Changing a two-helix minibinder against a DUF2513 domain, one variant at a time

The target is a DUF2513 domain-containing protein from Bacillaceae, and the sequence shown may be one domain of it. The binder is a 63-residue minibinder, rich in lysine and arginine, with two helices. Its starting version has no settled position on the target: the model does not commit to any one way of docking it, so no contact can be relied on. Structures and outcomes alike are computed, likely but not verified by any measurement. In each question the parent is the best design so far, and a replacement is kept only if its variant ranks above the parent.

Target sequence: MKREMDLIKTILLYLEANARPDKWIRGLNVEGYTEDQVYYHIKLLTETRLIEGRDAGIDQYFMWYASTLTWEGHEFLESIRNEAVWNKIQEIVKDKGGSISMEVLKSLAIKVSESLFLS
Starting binder sequence: QSNKRREESFVKEAKKDWREIKMKRFIKEMIKNGNSDPKEIKKAIKKREKKYFKSIKKKVKKQ

Predicted structure:
Amino acid sequence: MKREMDLIKTILLYLEANARPDKWIRGLNVEGYTEDQVYYHIKLLTETRLIEGRDAGIDQYFMWYASTLTWEGHEFLESIRNEAVWNKIQEIVKDKGGSISMEVLKSLAIKVSESLFLS
Amino acid sequence: QSNKRREESFVKEAKKDWREIKMKRFIKEMIKNGNSDPKEIKKAIKKREKKYFKSIKKKVKKQ
Repeated sequence: MKREMDLIKTILLYLEANARPDKWIRGLNVEGYTEDQVYYHIKLLTETRLIEGRDAGIDQYFMWYASTLTWEGHEFLESIRNEAVWNKIQEIVKDKGGSISMEVLKSLAIKVSESLFLS
Repeated sequence: QSNKRREESFVKEAKKDWREIKMKRFIKEMIKNGNSDPKEIKKAIKKREKKYFKSIKKKVKKQ
């Protein structure tokens, strides 16, 4: 299942706006994406420490629930909130064939944000 | 205490997921496989629901 950059940003923004202490969020519905795509991205964001998420798989169903942004998740979101930063990141990812790790993506967001801020 | 509320939230959301999504999917698969008798479908739903709720409890205990 492919990583979708716009879905990553949408999930982070949704959690910033809707996350509550002591609650799990299920059934996050994002227009244009399947349930399995959303679950996969919650898993991805959890594994890279951008969000607090949980494997909610029961029997053979693939499911992931989300809770809150982590501190690192907030920092990442602040970097990519700027549309010029986000567009530049997506250009770089496209030039690399779309195959960069989430750890590289996190580092890239910081570097691009710093470059645009200082220029 | 906040962990207790999070576990309660997880159970609540998992039960809603069964009712809103998984049960409907299960019914569609039964019909696709030629099972259209309402009595058999209802019986199978109850049996599958019981198993699914037991699996929720197991998932919570592993945390």

Q: F10 is an aromatic residue on the binder's first helix, and K59 is a positive residue on its second. What does the double replacement F10Q/K59N do?

A: The variant ranks lower, and the parent stays. Glutamine swaps an aromatic ring for a polar chain, and asparagine removes a positive charge. Either loss could matter, but the two come together and neither design docks clearly, so the drop cannot be assigned to one of them.

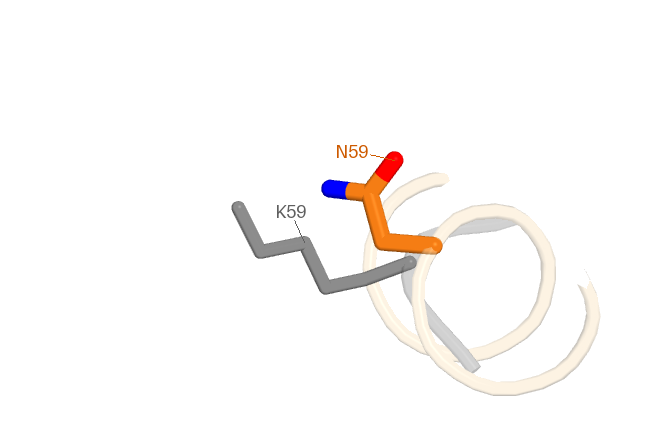
Close-up of K59N, with the old side chain in gray and the new one in orange; target residues would be blue, but none is close enough to be drawn. Here and below, any dashes link polar atoms that lie close in one sampled model; some don't hold up in repeat predictions, and the text doesn't count them.

Q: F10 can also be changed alone, and more gently. What does F10Y do, keeping the ring but adding a hydroxyl?

A: It is expected to be a weaker binder than the parent, which is kept. With only one replacement, the loss belongs to position 10. The added polar group is a possible reason, suggesting that a ring is not enough and that a purely greasy one is preferred. No reliable contacts exist to confirm it.

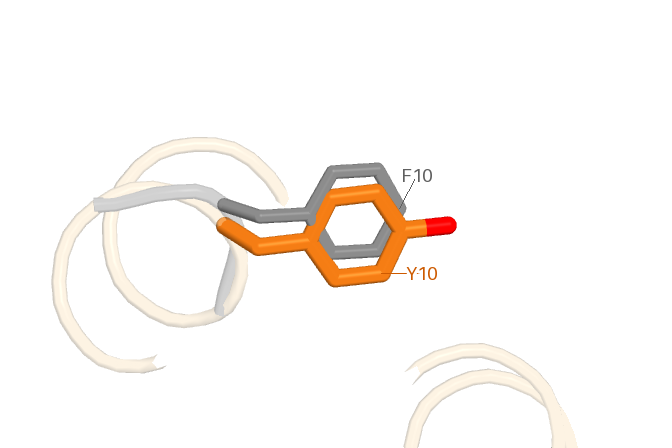
Close-up of F10Y, with no target residue close enough to be drawn.

Q: E7 is a negative residue on the first helix. What follows from E7D, which keeps the charge on a shorter side chain?

A: The predicted binding is about level with the parent's, so the parent is unchanged. The retained charge fits this small effect, though the docking is still unsettled and the contacts cannot show what either side chain does.

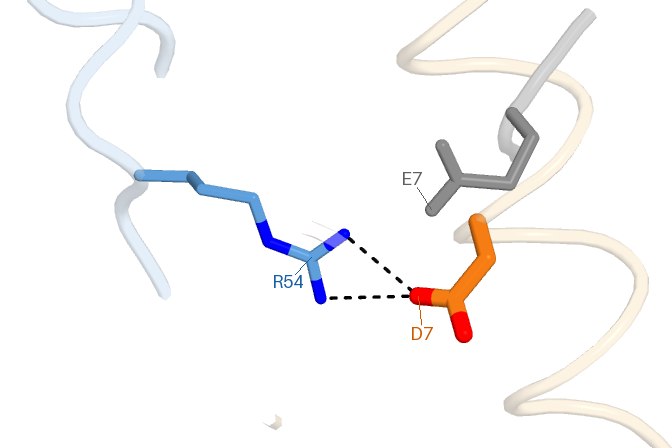
Close-up of E7D, with target residue R54 drawn.

Q: R6K trades one positive residue for another on the first helix, while S55E puts a negative charge in place of a small polar residue on the second. What do they do together?

A: The variant ranks about even with the parent, which remains in place. This pairing may hide two small effects that cancel, or two that are both negligible. With no dependable pose before or after, the contacts do not say which.

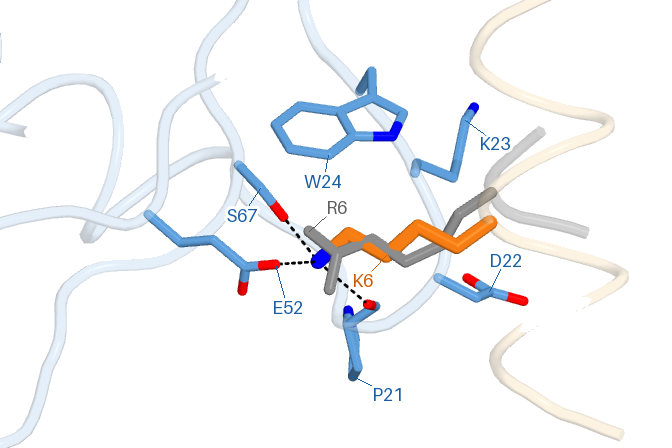
Close-up of R6K, with target residues including D22, W24, E52 and S67 drawn.

Q: E13 is a negative residue on the first helix. What happens when E13N removes its charge and K59Y swaps the lysine on the second helix for an aromatic residue?

A: A predicted loss, so the parent is retained. Both replacements delete a charge, one negative and one positive, and either deletion may be to blame. Neither helix has a trustworthy contact here that would separate them.

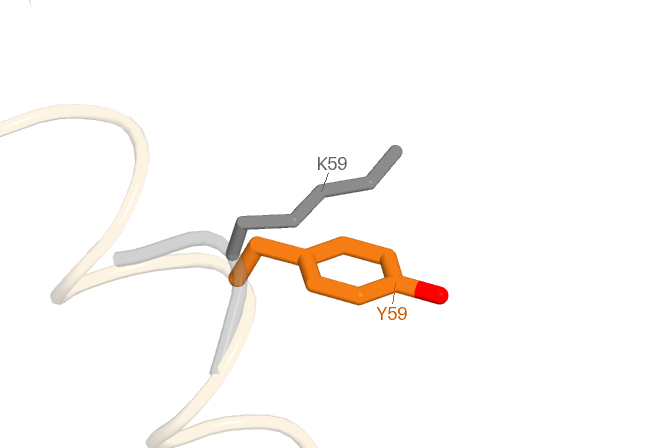
Close-up of K59Y, with no target residue close enough to be drawn.

Q: K16 lies one turn of helix beyond K12, on the first helix. What does K16I/K59F do, replacing two lysines with greasy residues?

A: The modelled interaction gets weaker, and the parent carries on. Two positive charges disappear at once. K59 has now been replaced by asparagine, tyrosine and phenylalanine, each time with a worse result, but each time alongside another replacement, so a need for lysine there is only a suspicion.

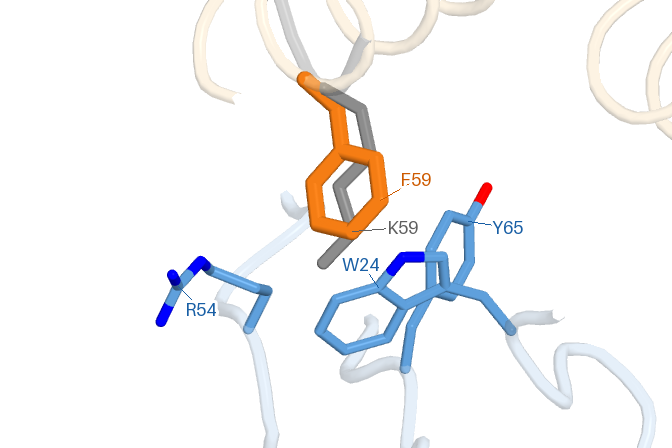
Close-up of K59F, with target residues W24, R54 and Y65 drawn.

Q: K22 is on the first helix and K57 on the second. What does K22S/K57E do, shortening one lysine and reversing the charge of the other?

A: Hardly any change in rank, and the parent is not replaced. Despite a sizeable shift in charge, the prediction barely moves. These positions may be tolerant, at least as a pair, though an unsettled pose is a poor place to judge that.

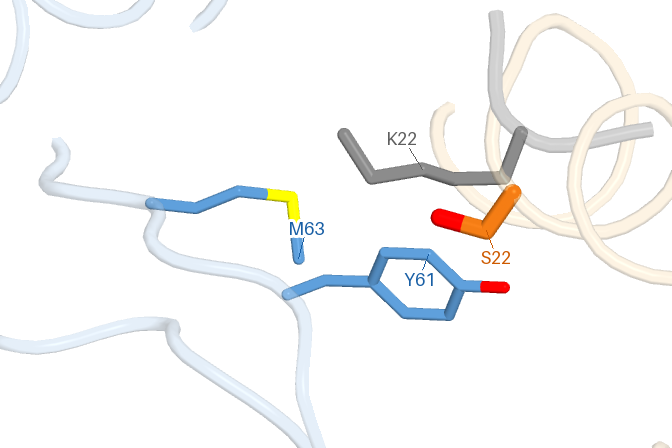
Close-up of K22S, with target residues Y61 and M63 drawn.

Q: R25 sits further along the first helix. What does R25N do, exchanging a long positive side chain for a short neutral one?

A: The variant is predicted to bind about as well as the parent, which stays. The charge at this position seems to count for little, although no firm contact is available to explain why.

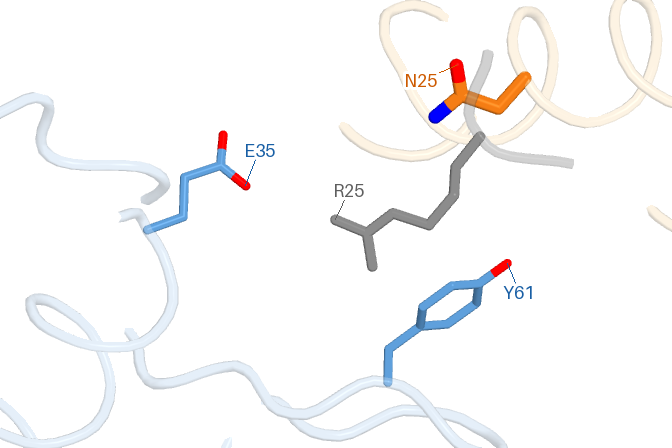
Close-up of R25N, with target residues E35 and Y61 drawn.

Q: S9 is a small neutral residue on the first helix, right beside F10. What does S9D do by adding a negative charge?

A: The variant ranks far higher and becomes the new parent. The model now settles on a definite docking. D9 forms a salt bridge with the target's K23, packs against K23 and W24, and hydrogen-bonds to the backbone of W24. A negative side chain facing a positive lysine is the likely reason, since serine cannot offer that charge.

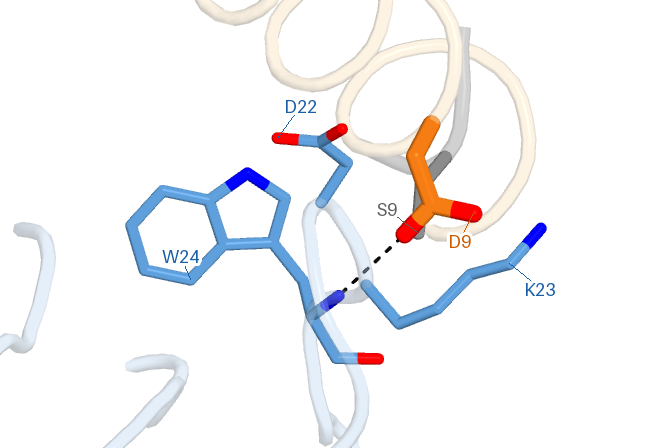
Close-up of S9D, with target residues D22, K23 and W24 drawn.

Q: With the docking now defined, S2 near the start of the first helix is seen to hydrogen-bond to the target's D22. What does S2N do?

A: It ranks about the same, so the S9D design remains the parent. N2 still packs against D22, but the hydrogen bond is gone. Both residues are polar and uncharged, which may be why the exchange costs so little; that single bond does not appear to be decisive.

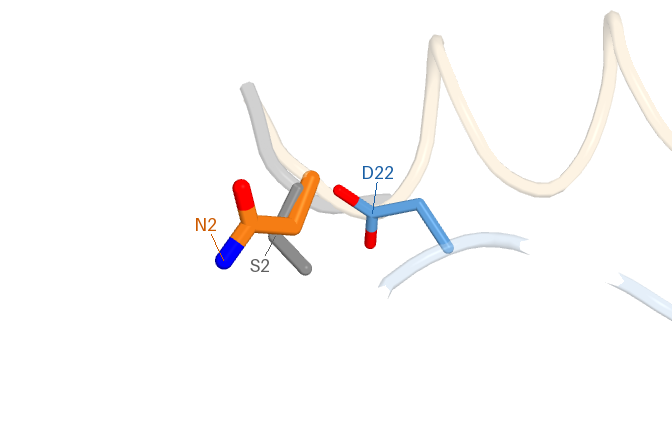
Close-up of S2N, with target residue D22 drawn.

Q: In this parent, R6 forms a salt bridge with the target's E52, hydrogen-bonds to S67, packs on D22 and W24, and bonds to W24 through its own backbone. What does R6K do here, on its own?

A: It is expected to be a weaker binder, and the parent stands. K6 keeps all of those contacts and also packs on E52, so the local picture does not explain the loss. The clearer changes are elsewhere: S2 loses its bond to D22, Y52 its packing on Y61, and S55 its bond to D59, while D17 gains packing on M63. The same positive charge is evidently not a full substitute.

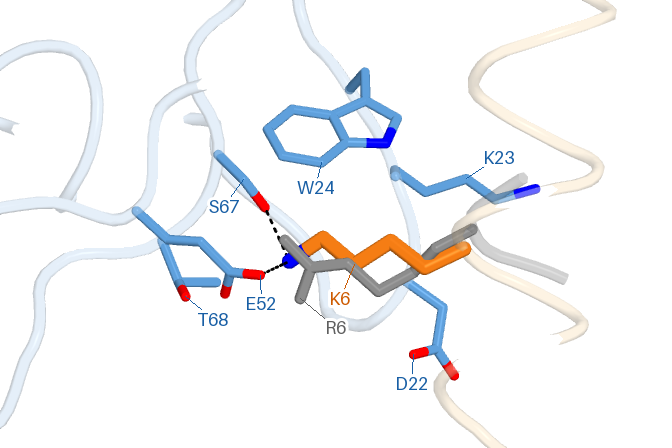
Close-up of R6K in the settled pose, with target residues including D22, W24, E52 and S67 drawn.

Q: E13 forms a salt bridge with the target's R26, while its neighbor A14 has only slight contact with I58 and Y65. What does E13D/A14M do?

A: The variant ranks lower than the parent, which is kept. M14 packs on A56, I58 and Y65, and D13 keeps the salt bridge with R26. Yet D13's backbone bond moves from R26 to Y65, and R5 and R6 no longer pack on D22. The shorter acid may disturb how the helix sits, but the pairing leaves open how much each replacement contributes.

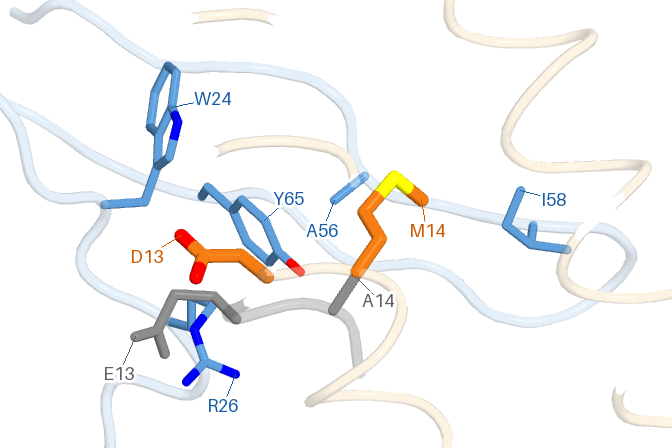
Close-up of E13D/A14M, with target residues W24, R26, A56, I58 and Y65 drawn.

Q: R5 forms a salt bridge with the target's D22, next to R6 and its bridge to E52. What does R5M/R6Y do?

A: A predicted loss, with the parent unchanged. M5 and Y6 still pack on D22, and Y6 adds packing on K23 and S67 and keeps the bond to S67, but both salt bridges vanish. Removing two positive charges that face acidic residues probably outweighs the extra packing, though the share of each is unknown.

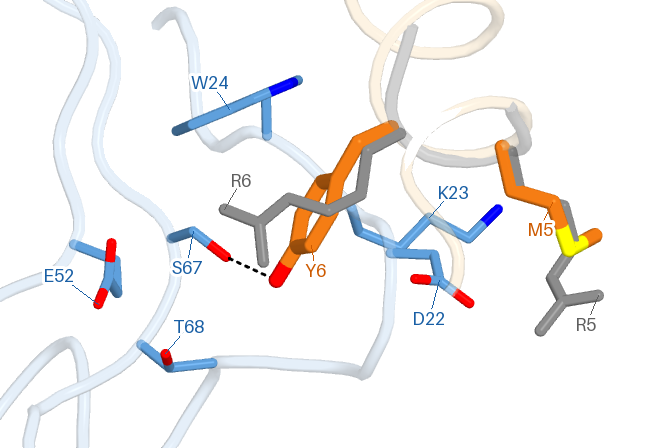
Close-up of R5M/R6Y, with target residues including D22, K23, W24, E52 and S67 drawn.

Q: F10 packs among the target's W24, R54, A56 and Y65, and E20 forms a salt bridge with R26. What does F10L/E20I do?

A: The variant ranks far lower, and the parent holds its place. The settled docking disappears altogether, so there are no new contacts to read. One replacement removes an aromatic ring and the other a negative charge facing an arginine; both are plausible causes, and they are not separated here.

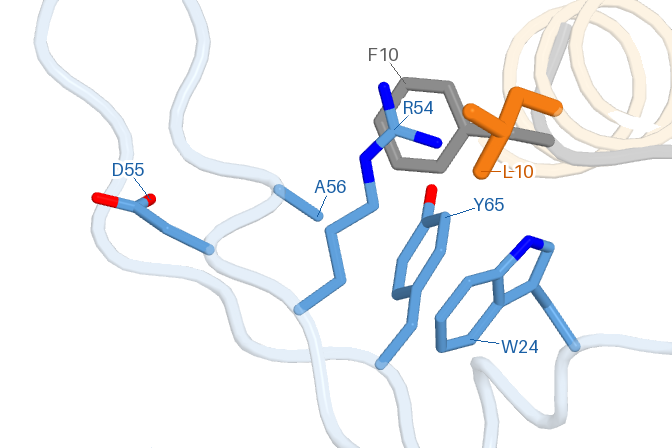
Close-up of F10L, with target residues W24, R54, D55, A56 and Y65 drawn.

Q: Q1, at the loose start of the chain, has no steady contact with the target, and A14 makes only slight ones. What does Q1S/A14L do?

A: A large predicted gain, and this variant becomes the new parent. L14 packs on A56, I58 and Y65, a greasy side chain filling what alanine leaves open. Q63, at the far end of the binder, also gains hydrogen bonds to R54 and to the backbone of D55. S1 still touches nothing steadily, so L14 is the likelier source, though it is not tested alone.

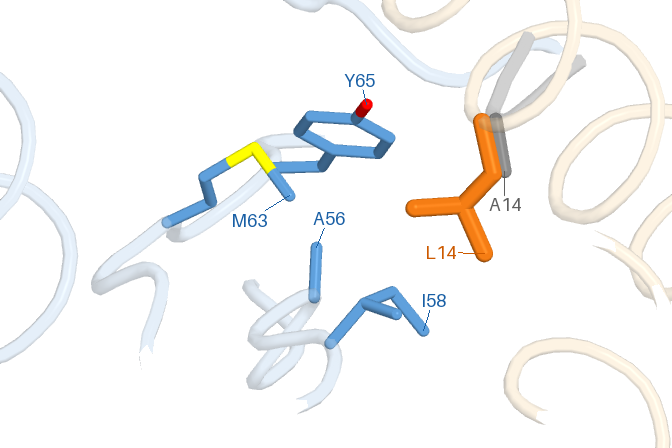
Close-up of A14L, with target residues A56, I58, M63 and Y65 drawn.

Q: W18 is a large aromatic residue on the first helix with no steady target contact. What does W18A do?

A: The modelled interaction becomes far weaker, so the parent is retained. Interface contacts do not account for this: S55 loses its bond to D59, but several other contacts appear. Perhaps the bulky tryptophan helps hold the binder's own helices together, and alanine is too small to do so.

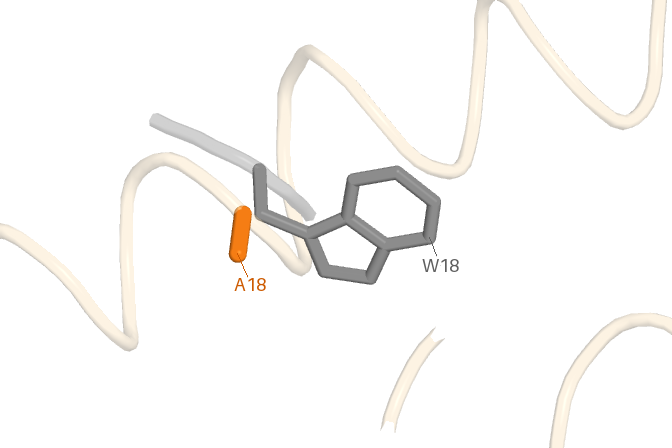
Close-up of W18A, with no target residue close enough to be drawn.

Q: E13 now packs on R26 and Y65, with a salt bridge and a backbone hydrogen bond to R26. What does E13D do without any partner?

A: It ranks far lower, and the parent remains the best. D13 keeps the packing and the salt bridge, but its backbone bond switches to Y65, R5 and R6 stop packing on D22, and R6 loses its backbone bond to W24. The charge is the same, so the shorter side chain is the probable cause, with effects reaching along the helix.

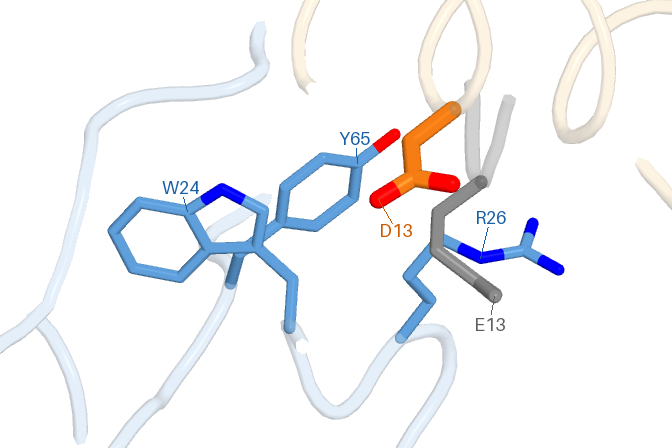
Close-up of E13D, with target residues W24, R26 and Y65 drawn.

The best design overall is therefore the parent carrying Q1S, S9D and A14L, predicted to be a far stronger binder than the start.

Final binder sequence: SSNKRREEDFVKELKKDWREIKMKRFIKEMIKNGNSDPKEIKKAIKKREKKYFKSIKKKVKKQ

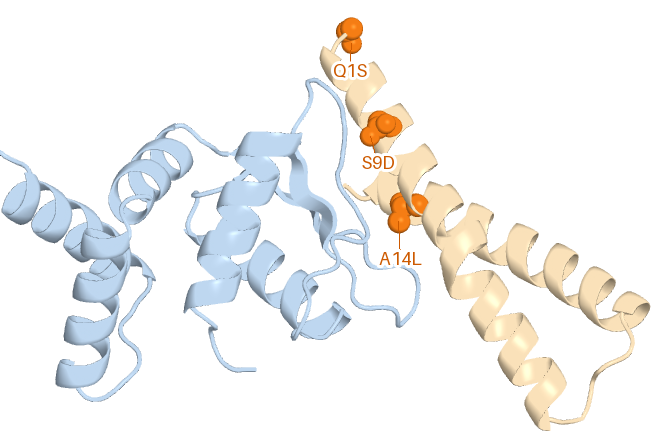
The whole final complex, with the target in pale blue, the binder in pale orange, and the side chains that differ from the start as orange spheres.

What does this target want from a binder? The predictions favor a first helix that matches charges around a greasy center. Near its start, positive side chains suit the target's acidic D22 and E52: R5 and R6 fill these roles, and at position 6 arginine is favored over lysine once the docking is settled. Next, a negative side chain at position 9 suits K23, the clearest single gain seen. At position 13 a negative side chain meets R26, and it should be glutamate, because aspartate does much worse alone.

The center wants grease. Position 10 favors phenylalanine, which packs among W24, R54, A56 and Y65; tyrosine alone is worse, while glutamine and leucine also fare badly but only in company. Position 14 favors leucine over alanine, against A56, I58 and Y65, with the small doubt left by Q1S.

The second helix adds support. K59 forms a salt bridge with D55 and is best left as lysine, though every test of it is shared with another replacement. Y52 and I56 pack on I58, and neither is tested.

What the predictions advise against is shortening E13, adding polarity at F10, stripping the charges from R5 and R6 together, or trimming W18, which matters despite touching nothing on the target. Positions 2, 7 and 25 look more forgiving, although 7 and 25 are tested only before the docking settles.